# Binder mutations against the glycine cleavage system H protein from Nitrososphaerota

The target is the glycine cleavage system H protein from Nitrososphaerota.

Target sequence: MSERRSVQERLLTYDNLWVKIEQRSPTPMIRVGIKDTVLKTIGQVEAFRALPKGRCVNKGYPFGSIEHGRKIIILRSPVTGSIVEVNEEVIKNSQLINEDPYGKGWIAVLKPNNIEELNALL

Starting binder sequence: DETEAFDRIKPYEKDPDASKVLIRFAFDLLNSDDLDEVLEKYKKERPDLKEVMEANVKFVKELRQ

The predicted pose of the binder on its target:
Amino acid sequence: MSERRSVQERLLTYDNLWVKIEQRSPTPMIRVGIKDTVLKTIGQVEAFRALPKGRCVNKGYPFGSIEHGRKIIILRSPVTGSIVEVNEEVIKNSQLINEDPYGKGWIAVLKPNNIEELNALL
Amino acid sequence: DETEAFDRIKPYEKDPDASKVLIRFAFDLLNSDDLDEVLEKYKKERPDLKEVMEANVKFVKELRQ
């Protein structure tokens, strides 16, 4: 009986975000995007805003937002850390968030200040 | 930390139109080198929110010094 599915098959989440841990040298990072369940609620993303690359952010504080009509959803950082990438294709075309939320619709990569914070996501 | 600019939005949480404008303003402000340009743009659209927007500009200017 039976094997558990690997951690790689289970979706990690934080608030409105899916989270993927990327093992990078010298330190792990996290890639984030918006869960499809959130996108079903808000609908077609008409605007996406983010703090600039290089900015530090505390866990639970805003790093971005998405909008549709009168709705705005604040995107909060899963970690205390810094923004190391923002998806420039999503900046140019926010529809990618809806079209491929777990692939091309990723929004940011964050570097945690303390890798032990990642344990809360597991 | 410049993201503390978002803390000033809390008093408006029960006014969704004001909150949305102030969230947009904070992100645009934190992405800009010309803080006064962003302020004037948003003051034109919502002059009733000028005090909180001016406070955020002052806060960010002090941090960038």
């Amino acid at each position: 009986m039976s094997e558990r599915r690997s951690v790689q098959e289970r979706l990690l989440t934080y608030d409105n975000l899916w989270v993927k841990i990327e093992q990078r040298s010298p330190t792990p990072m996290i890639r984030v995007g918006i869960k499809d369940t959130v996108l079903k609620t808000i609908g077609q993303v008409e605007a996406f805003r983010a703090l600039p690359k290089g900015r530090c952010v505390n866990k639970g504080y805003p790093f971005g937002s998405i909008e549709h009509g009168r709705k705005i959803i604040i995107l909060r950082s899963p970690v205390t850390g810094s923004i190391v990438e923002v998806n420039e294709e999503v900046i140019k075309n926010s529809q990618l968030i809806n079209e491929d939320p777990y692939g091309k619709g990723w929004i940011a990569v964050l570097k945690p200040n303390n890798i032990e914070e990642l344990n809360a996501l597991l | 930390d410049e993201t503390e600019a978002f803390d000033r939005i809390k008093p408006y949480e029960k006014d969704p139109d004001a909150s949305k404008v102030l969230i947009r303003f904070a992100f645009d402000l934190l992405n800009s080198d010309d803080l006064d340009e962003v302020l004037e743009k948003y003051k034109k659209e919502r002059p009733d929110l000028k005090e909180v927007m001016e406070a955020n500009v002052k806060f960010v200017k002090e941090l960038r010094q």

The structures and binding effects described here are all computed predictions; none has been measured.

## p.Glu2Lys with p.Asp17Glu

It seems that the p.Glu2Lys, p.Asp17Glu mutant binds the target less strongly than the starting design, which serves as the first running best and stays so. In helix 1 of the binder, Glu2 forms a salt bridge with target Arg55; Lys2 loses it and only grazes Cys56. In helix 2, Glu17 keeps the salt bridge that Asp17 makes with target Arg70. Binder Thr3 gains packing on Tyr61. A plausible reason for the predicted loss is that lysine, itself positive, cannot pair with Arg55, though the two mutations are not separated.

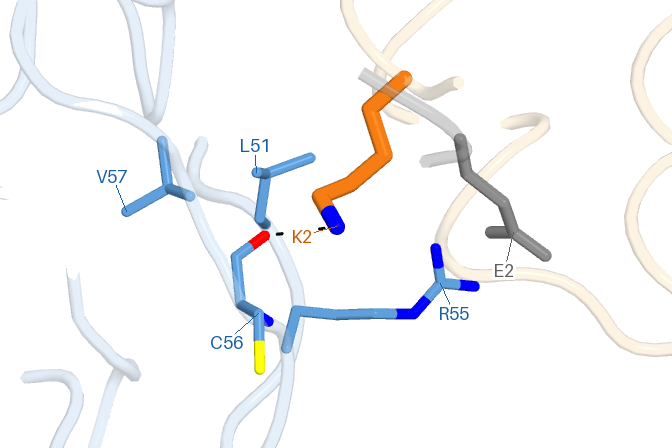
Close-up of p.Glu2Lys, with the old side chain in gray, the new one in orange and target residues Leu51, Arg55, Cys56 and Val57 in blue. In every panel, a dashed line is a polar contact in that particular model; the description keeps to bonds found in a majority of the models.

## p.Asp1Ser with p.Leu30Ile

With p.Asp1Ser and p.Leu30Ile applied, binding to the target is presumably enhanced, and both mutations are carried forward. In helix 2, Leu30 packs on target Leu51, whereas Ile30 reaches Leu51, Pro52 and Arg55; the backbone hydrogen bond from position 30 to Arg55 persists. At the N-terminal loop, Asp1 lightly touches Cys56 and Asn58, and Ser1 touches only Cys56. Binder Thr3 gains packing on Leu51, while Lys20 loses Arg70. The wider nonpolar contact of Ile30 may explain the gain, but Ser1 arrives with it and could contribute.

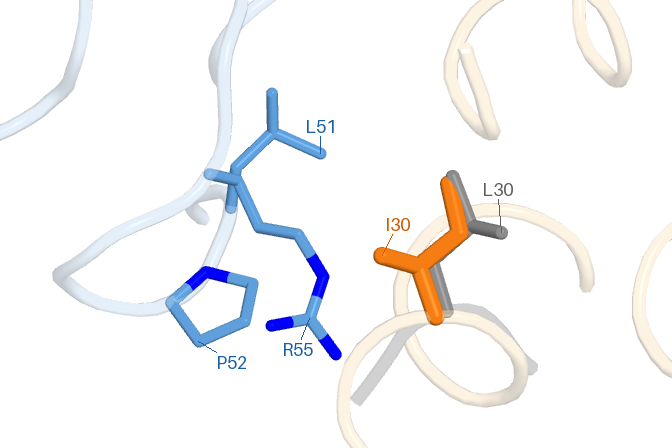
Close-up of p.Leu30Ile, with target residues Leu51, Pro52 and Arg55.

## p.Phe6Val with p.Arg24Met

p.Phe6Val and p.Arg24Met in the binder: likely a far poorer binder than the running best, which is unchanged. In the running best, Phe6 of helix 1 packs on target Pro62. Arg24 of helix 2 packs on Arg49, despite the like charge, and forms a salt bridge with Glu67. The model settles on no reliable placement for the mutant, so its new contacts cannot be read. Methionine has no charge to offer Glu67, and valine is smaller than phenylalanine and lacks its ring; either change could be costly.

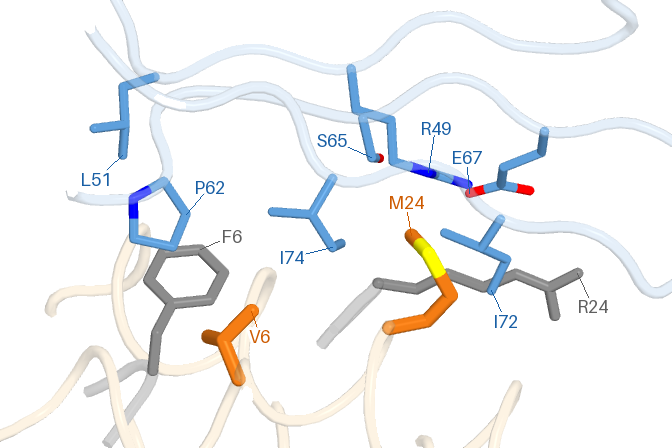
Close-up of p.Arg24Met and p.Phe6Val, with target residues including Arg49, Pro62, Glu67 and Ile72.

## p.Asp17Asn with p.Ile30Arg

Predicted consequence of p.Asp17Asn and p.Ile30Arg: weakened binding, so neither is kept. Asp17 forms a salt bridge with target Arg70, and Asn17 makes no steady contact at all. Arg30 still packs on Leu51 but loses Pro52 and the backbone hydrogen bond to Arg55, and its charge now lies close to that arginine. Binder Thr3 also loses Leu51. Both changes look unfavorable on charge grounds: one removes an attraction and the other adds a likely repulsion. Their shares cannot be told apart.

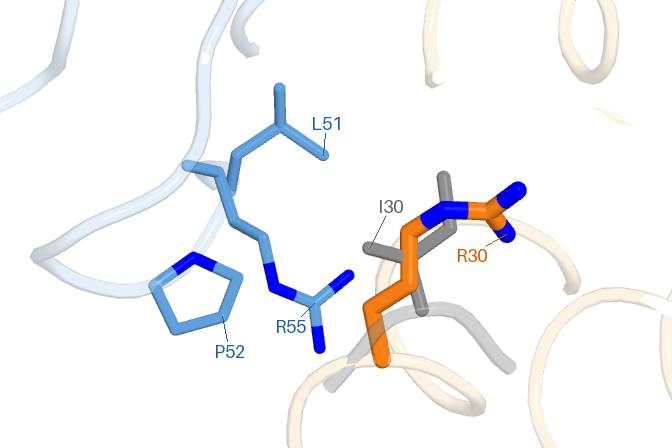
Close-up of p.Ile30Arg, with target residues Leu51, Pro52 and Arg55.

## p.Asp7Trp with p.Ile23Val

Taken together, p.Asp7Trp and p.Ile23Val may well leave a mutant that binds the target far less tightly than the running best, which stands. Asp7, in helix 1, packs on target Tyr61; Ile23, in helix 2, packs on Ile72 and Ile74. No trustworthy pose emerges for the mutant, so the fate of these contacts is unknown. Tryptophan is much bulkier than aspartate, and valine is slightly smaller than isoleucine. Size may therefore matter at either position, but the pair does not show which.

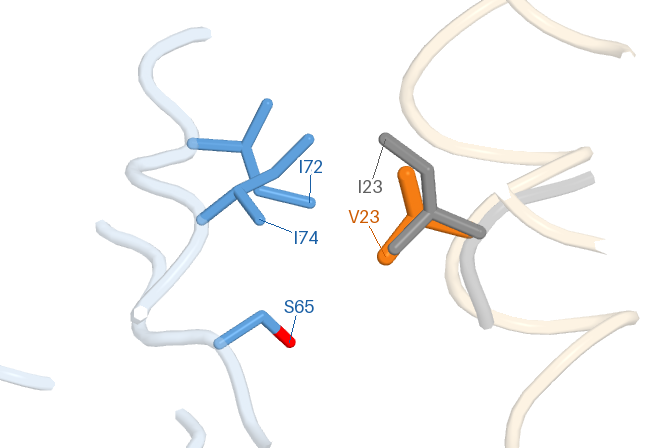
Close-up of p.Ile23Val, with target residues Ser65, Ile72 and Ile74.

## p.Ser1Glu with p.Lys20Asn

Per the model, binding after p.Ser1Glu and p.Lys20Asn, relative to the running best, moves downward, and both are dropped. Lys20, in helix 2, packs on target Glu67 and Ile72, forms a salt bridge with Glu67 and hydrogen-bonds through its side chain to the backbone of Gly69. Asn20 keeps Ile72 and hydrogen-bonds to the backbone of Arg70, but loses Glu67. Binder Ile23 also loses Ile72. Glu1, like Ser1, only grazes Cys56. The shorter, uncharged asparagine probably covers this patch less well.

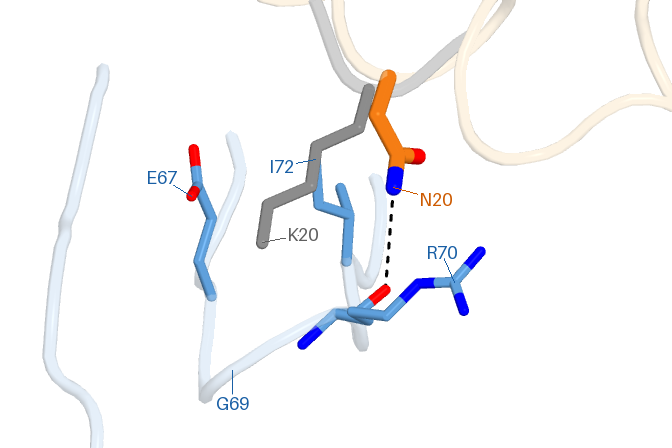
Close-up of p.Lys20Asn, with target residues Glu67, Gly69, Arg70 and Ile72.

## p.Thr3Met with p.Lys20Ala

It seems that the p.Thr3Met, p.Lys20Ala mutant binds the target far less strongly than the running best, which remains in place. Thr3, in helix 1, packs on target Leu51 and Val57, and Lys20 holds the contacts with Glu67, Ile72 and Gly69 described above. The mutant has no dependable modelled position on the target. Alanine is too short to replace much of lysine's reach, which may account for part of the drop; the effect of Met3 remains unresolved.

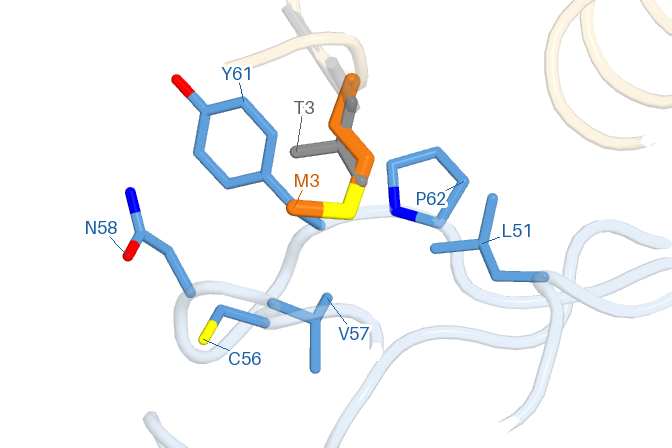
Close-up of p.Thr3Met, with target residues including Leu51, Val57, Asn58 and Tyr61.

## p.Arg64Asp

With p.Arg64Asp applied, binding to the target is presumably much reduced, and Arg64 stays. This mutation is tested by itself. Arg64, in helix 4, lies close to target Arg55, a pairing of like charges, so an aspartate might be expected to help. The prediction goes the other way, and the mutant has no clear pose to inspect. The contacts do not explain this result.

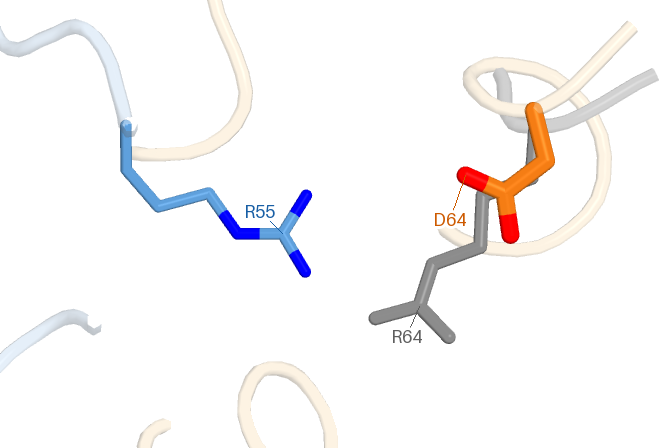
Close-up of p.Arg64Asp, with target residue Arg55.

## p.Asp7Phe with p.Asn31Phe

p.Asp7Phe and p.Asn31Phe in the binder: likely a far poorer binder than the running best, so neither is retained. Asp7 packs on target Tyr61. Asn31, in helix 2, packs on Pro52, and its side chain hydrogen-bonds to the backbone of Ala50. The model cannot place the mutant with any certainty. Phenylalanine has no polar side-chain group with which to replace the Ala50 hydrogen bond, a likely cost, though Phe7 may also contribute.

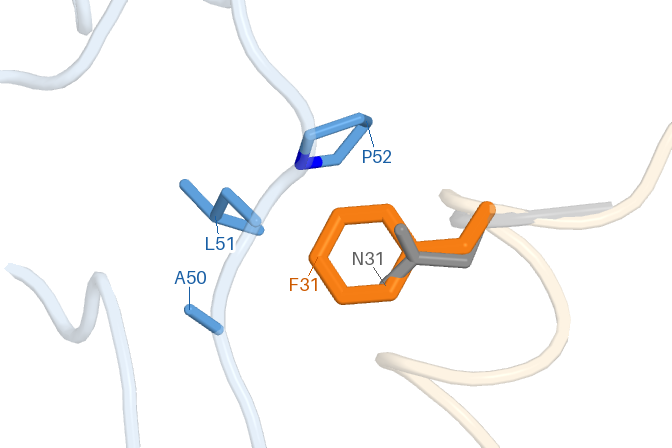
Close-up of p.Asn31Phe, with the mutant laid onto the earlier design's pose and target residues Ala50, Leu51 and Pro52.

## p.Lys20Ile

Predicted consequence of p.Lys20Ile: strengthened binding, and Ile20 joins the running best. As the only change, it can be credited with the effect. Ile20 keeps the packing of Lys20 on target Glu67 and Ile72 but gives up both the salt bridge with Glu67 and the hydrogen bond to the Gly69 backbone. The likely reason is that a nonpolar side chain suits the contact with Ile72, enough to outweigh the lost polar links.

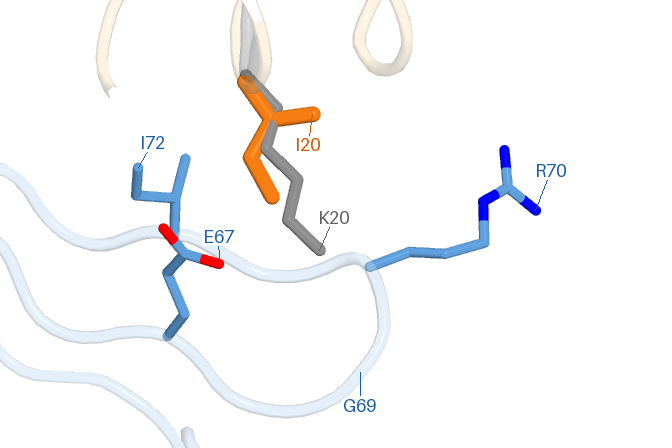
Close-up of p.Lys20Ile, with target residues Glu67, Gly69, Arg70 and Ile72.

## p.Ser19Asn with p.Ala26Val

Taken together, p.Ser19Asn and p.Ala26Val may well give a mutant that binds the target more tightly than the running best, and both are carried forward. Both positions lie in helix 2, and neither has a steady contact with the target before or after mutation. The contacts therefore give no reason for the predicted gain. An indirect effect through the binder's own fold is possible, but nothing here demonstrates it.

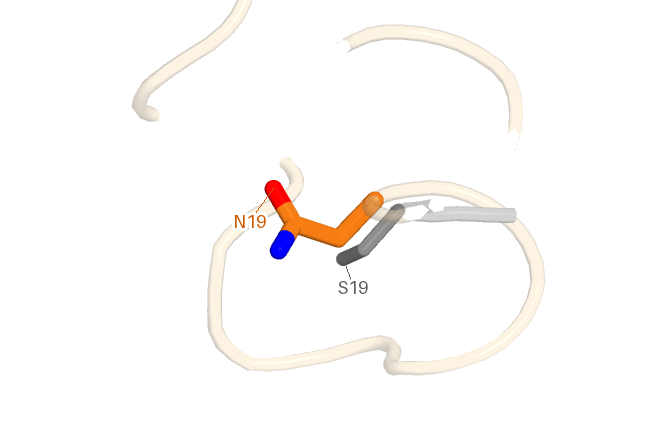
Close-up of p.Ser19Asn, with no target residue close enough to be drawn.

## p.Phe27Trp with p.Arg64Leu

Per the model, binding after p.Phe27Trp and p.Arg64Leu, relative to the running best, moves sharply downward; neither is kept. Phe27, in helix 2, packs on target Arg49, Ala50, Leu51, Pro62, Phe63, Gly64 and Ser65. Trp27 retains nearly all of this and exchanges its packing on Ser65 for a hydrogen bond. Elsewhere, binder Asp28 loses its salt bridge with Arg49, and Ile30 loses Pro52. Leu64 has no steady contact. The larger tryptophan may disturb its neighbors, but Leu64 could share the blame.

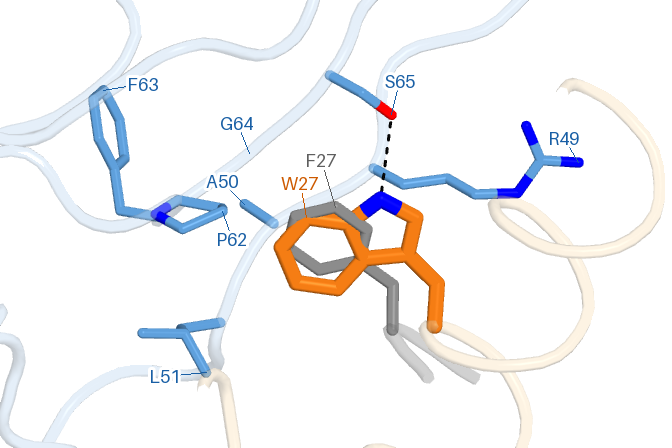
Close-up of p.Phe27Trp, with target residues including Arg49, Leu51, Phe63 and Ser65.

## p.Thr3Leu

It seems that the p.Thr3Leu mutant binds the target far less strongly than the running best, which keeps Thr3. In this single change, Leu3 still packs on target Leu51 and Val57, and it exchanges Tyr61 for Asn58. Binder Ile30 loses Pro52 and Arg55, while Ile20 gains Arg70. The bulkier leucine may push the neighboring contacts out of place, although these shifts seem modest beside so large a predicted drop.

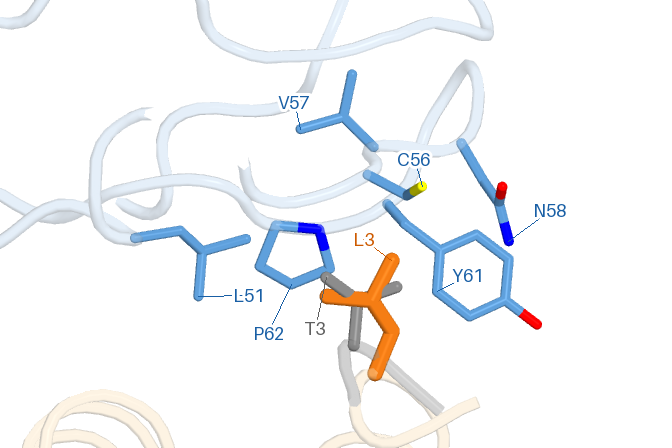
Close-up of p.Thr3Leu, with target residues including Leu51, Val57, Asn58 and Tyr61.

## p.Glu2Ala with p.Phe6Tyr

With p.Glu2Ala and p.Phe6Tyr applied, binding to the target is presumably much reduced, and the running best holds. Glu2 forms the salt bridge with target Arg55, and Phe6 packs on Pro62. The mutant has no pose firm enough to interpret. Alanine carries no charge to pair with Arg55, which is a likely cost. Tyrosine keeps the aromatic ring and adds a hydroxyl group, and its own effect is unknown.

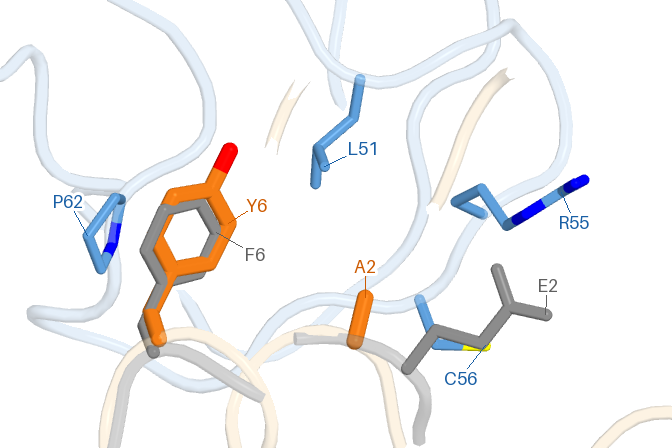
Close-up of p.Phe6Tyr and p.Glu2Ala, with the mutant laid onto the earlier design's pose and target residues Leu51, Arg55, Cys56 and Pro62.

## p.Asp17Glu with p.Ile20Trp

p.Asp17Glu and p.Ile20Trp in the binder: likely a poorer binder than the running best, so both are set aside. Asp17 here only brushes target Arg70, and Glu17 forms a salt bridge with it. Trp20 hydrogen-bonds to Glu67 and packs on Arg70 and Ile72. However, binder Arg24 loses both its packing on Glu67 and its salt bridge with that residue, and Ile30 loses Arg55. The bulky tryptophan may displace Arg24 from Glu67, a cost that the new contacts do not appear to repay.

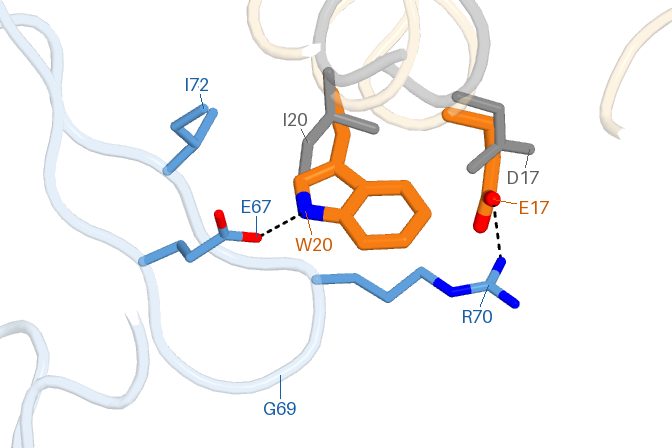
Close-up of p.Ile20Trp and p.Asp17Glu, with target residues Glu67, Gly69, Arg70 and Ile72.

## p.Thr3Asp with p.Asn56Val

Predicted consequence of p.Thr3Asp and p.Asn56Val: strengthened binding, and both enter the running best. Thr3 packs on target Leu51, Val57 and Tyr61. Asp3 gives up Leu51 but packs on Val57, Asn58 and Tyr61, and its side chain hydrogen-bonds to both the backbone and the side chain of Asn58. Binder Ser1 also gains a hydrogen bond to Asn58, while Ile30 loses Arg55. Position 56, in helix 4, has no steady contact in either form. The polar match with Asn58 is the likelier source of the gain, but Val56 is not excluded.

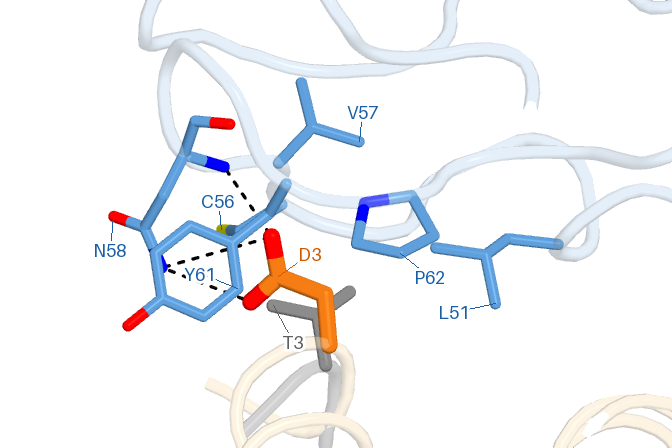
Close-up of p.Thr3Asp, with target residues including Val57, Asn58 and Tyr61.

## p.Asp3Glu with p.Arg64Asn

Taken together, p.Asp3Glu and p.Arg64Asn may well leave a mutant that binds the target far less tightly than the running best, which retains Asp3 and Arg64. Glu3 keeps both hydrogen bonds to target Asn58 and its packing on Asn58 and Tyr61, but loses Val57. Binder Ser1 loses its hydrogen bond to Asn58, and Ile30 loses its backbone hydrogen bond to Arg55. Asn64 makes no steady contact. The longer glutamate may fit less neatly than aspartate, but the loss of Arg64 could matter as much.

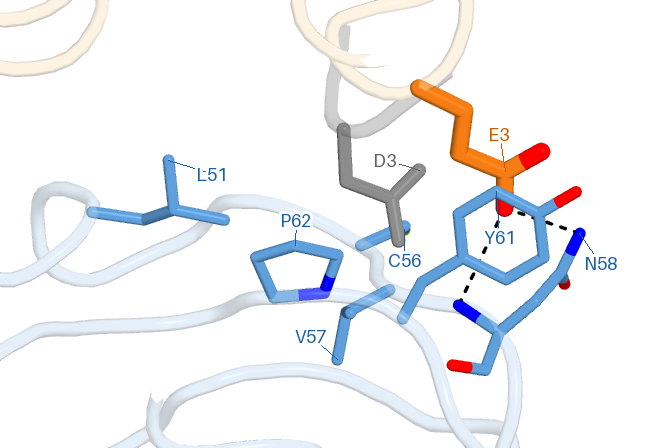
Close-up of p.Asp3Glu, with target residues including Val57, Asn58 and Tyr61.

## p.Arg24Gln with p.Phe27Val

Per the model, binding after p.Arg24Gln and p.Phe27Val, relative to the running best, moves sharply downward, and neither is adopted. Arg24 packs on target Arg49 and Glu67 and forms a salt bridge with Glu67; Phe27 packs on a broad surface from Arg49 to Ser65. The mutant's position on the target is too uncertain to read. Glutamine has no charge for Glu67, and valine is far smaller than phenylalanine, so both probably cost contact.

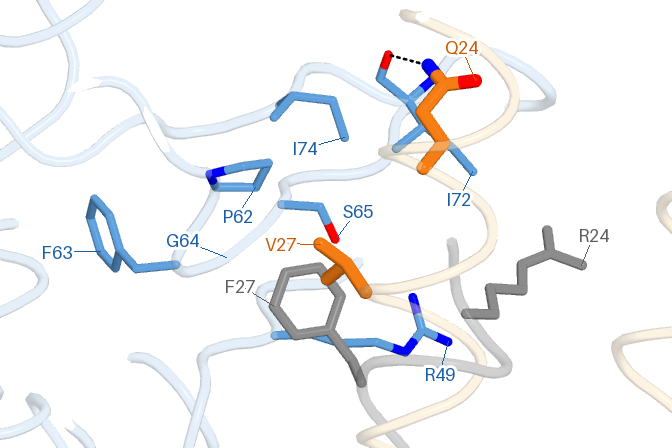
Close-up of p.Phe27Val and p.Arg24Gln, with target residues including Arg49, Phe63, Gly64 and Ile72.

## The final design

The last running best is the overall best, and its predicted binding is far stronger than that of the starting design. It carries p.Asp1Ser, p.Thr3Asp, p.Ser19Asn, p.Lys20Ile, p.Ala26Val, p.Leu30Ile and p.Asn56Val.

Final binder sequence: SEDEAFDRIKPYEKDPDANIVLIRFVFDLINSDDLDEVLEKYKKERPDLKEVMEAVVKFVKELRQ

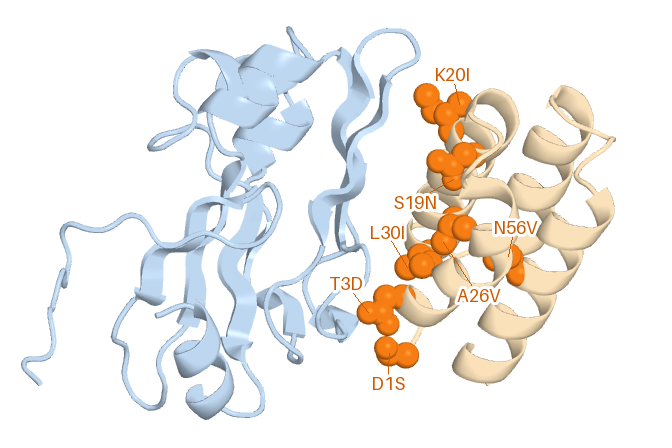
The whole final complex, with the target in pale blue, the binder in pale orange and the side chains that differ from the start as orange spheres.

## What this target wants from a binder

The predictions favor a helix 2 with a largely nonpolar face. Phe27 covers the broadest patch, from Arg49 to Ser65, and both replacements tried there, tryptophan and valine, fare far worse, though each in company. Ile20 and Ile23 meet Ile72. At position 20, isoleucine beats lysine in a clean comparison, while asparagine, alanine and tryptophan appear only in losing pairs. Ile30 suits Leu51 and Pro52, and an arginine there sits badly near Arg55.

Charge needs to match locally. Glu2 pairs with Arg55, Asp17 and Asp28 with Arg70 and Arg49, and Arg24 with Glu67. Mutants that remove the charge at position 2, 17 or 24, or reverse it at position 2, all score as losses, always alongside a second mutation. Asp28 itself is never varied.

Position 3 favors a short acidic side chain facing Asn58. Leucine alone is strongly unfavorable, and methionine and glutamate also fail in pairs. Phe6 against Pro62, Asp7 against Tyr61 and Asn31 against Ala50 are best left alone, on paired evidence only. Arg64 also merits keeping: aspartate alone is far worse, and leucine and asparagine fail in pairs, even though its closeness to Arg55 offers no explanation. Finally, the gain that accompanies Asn19 and Val26 is a reminder that contacts do not account for everything.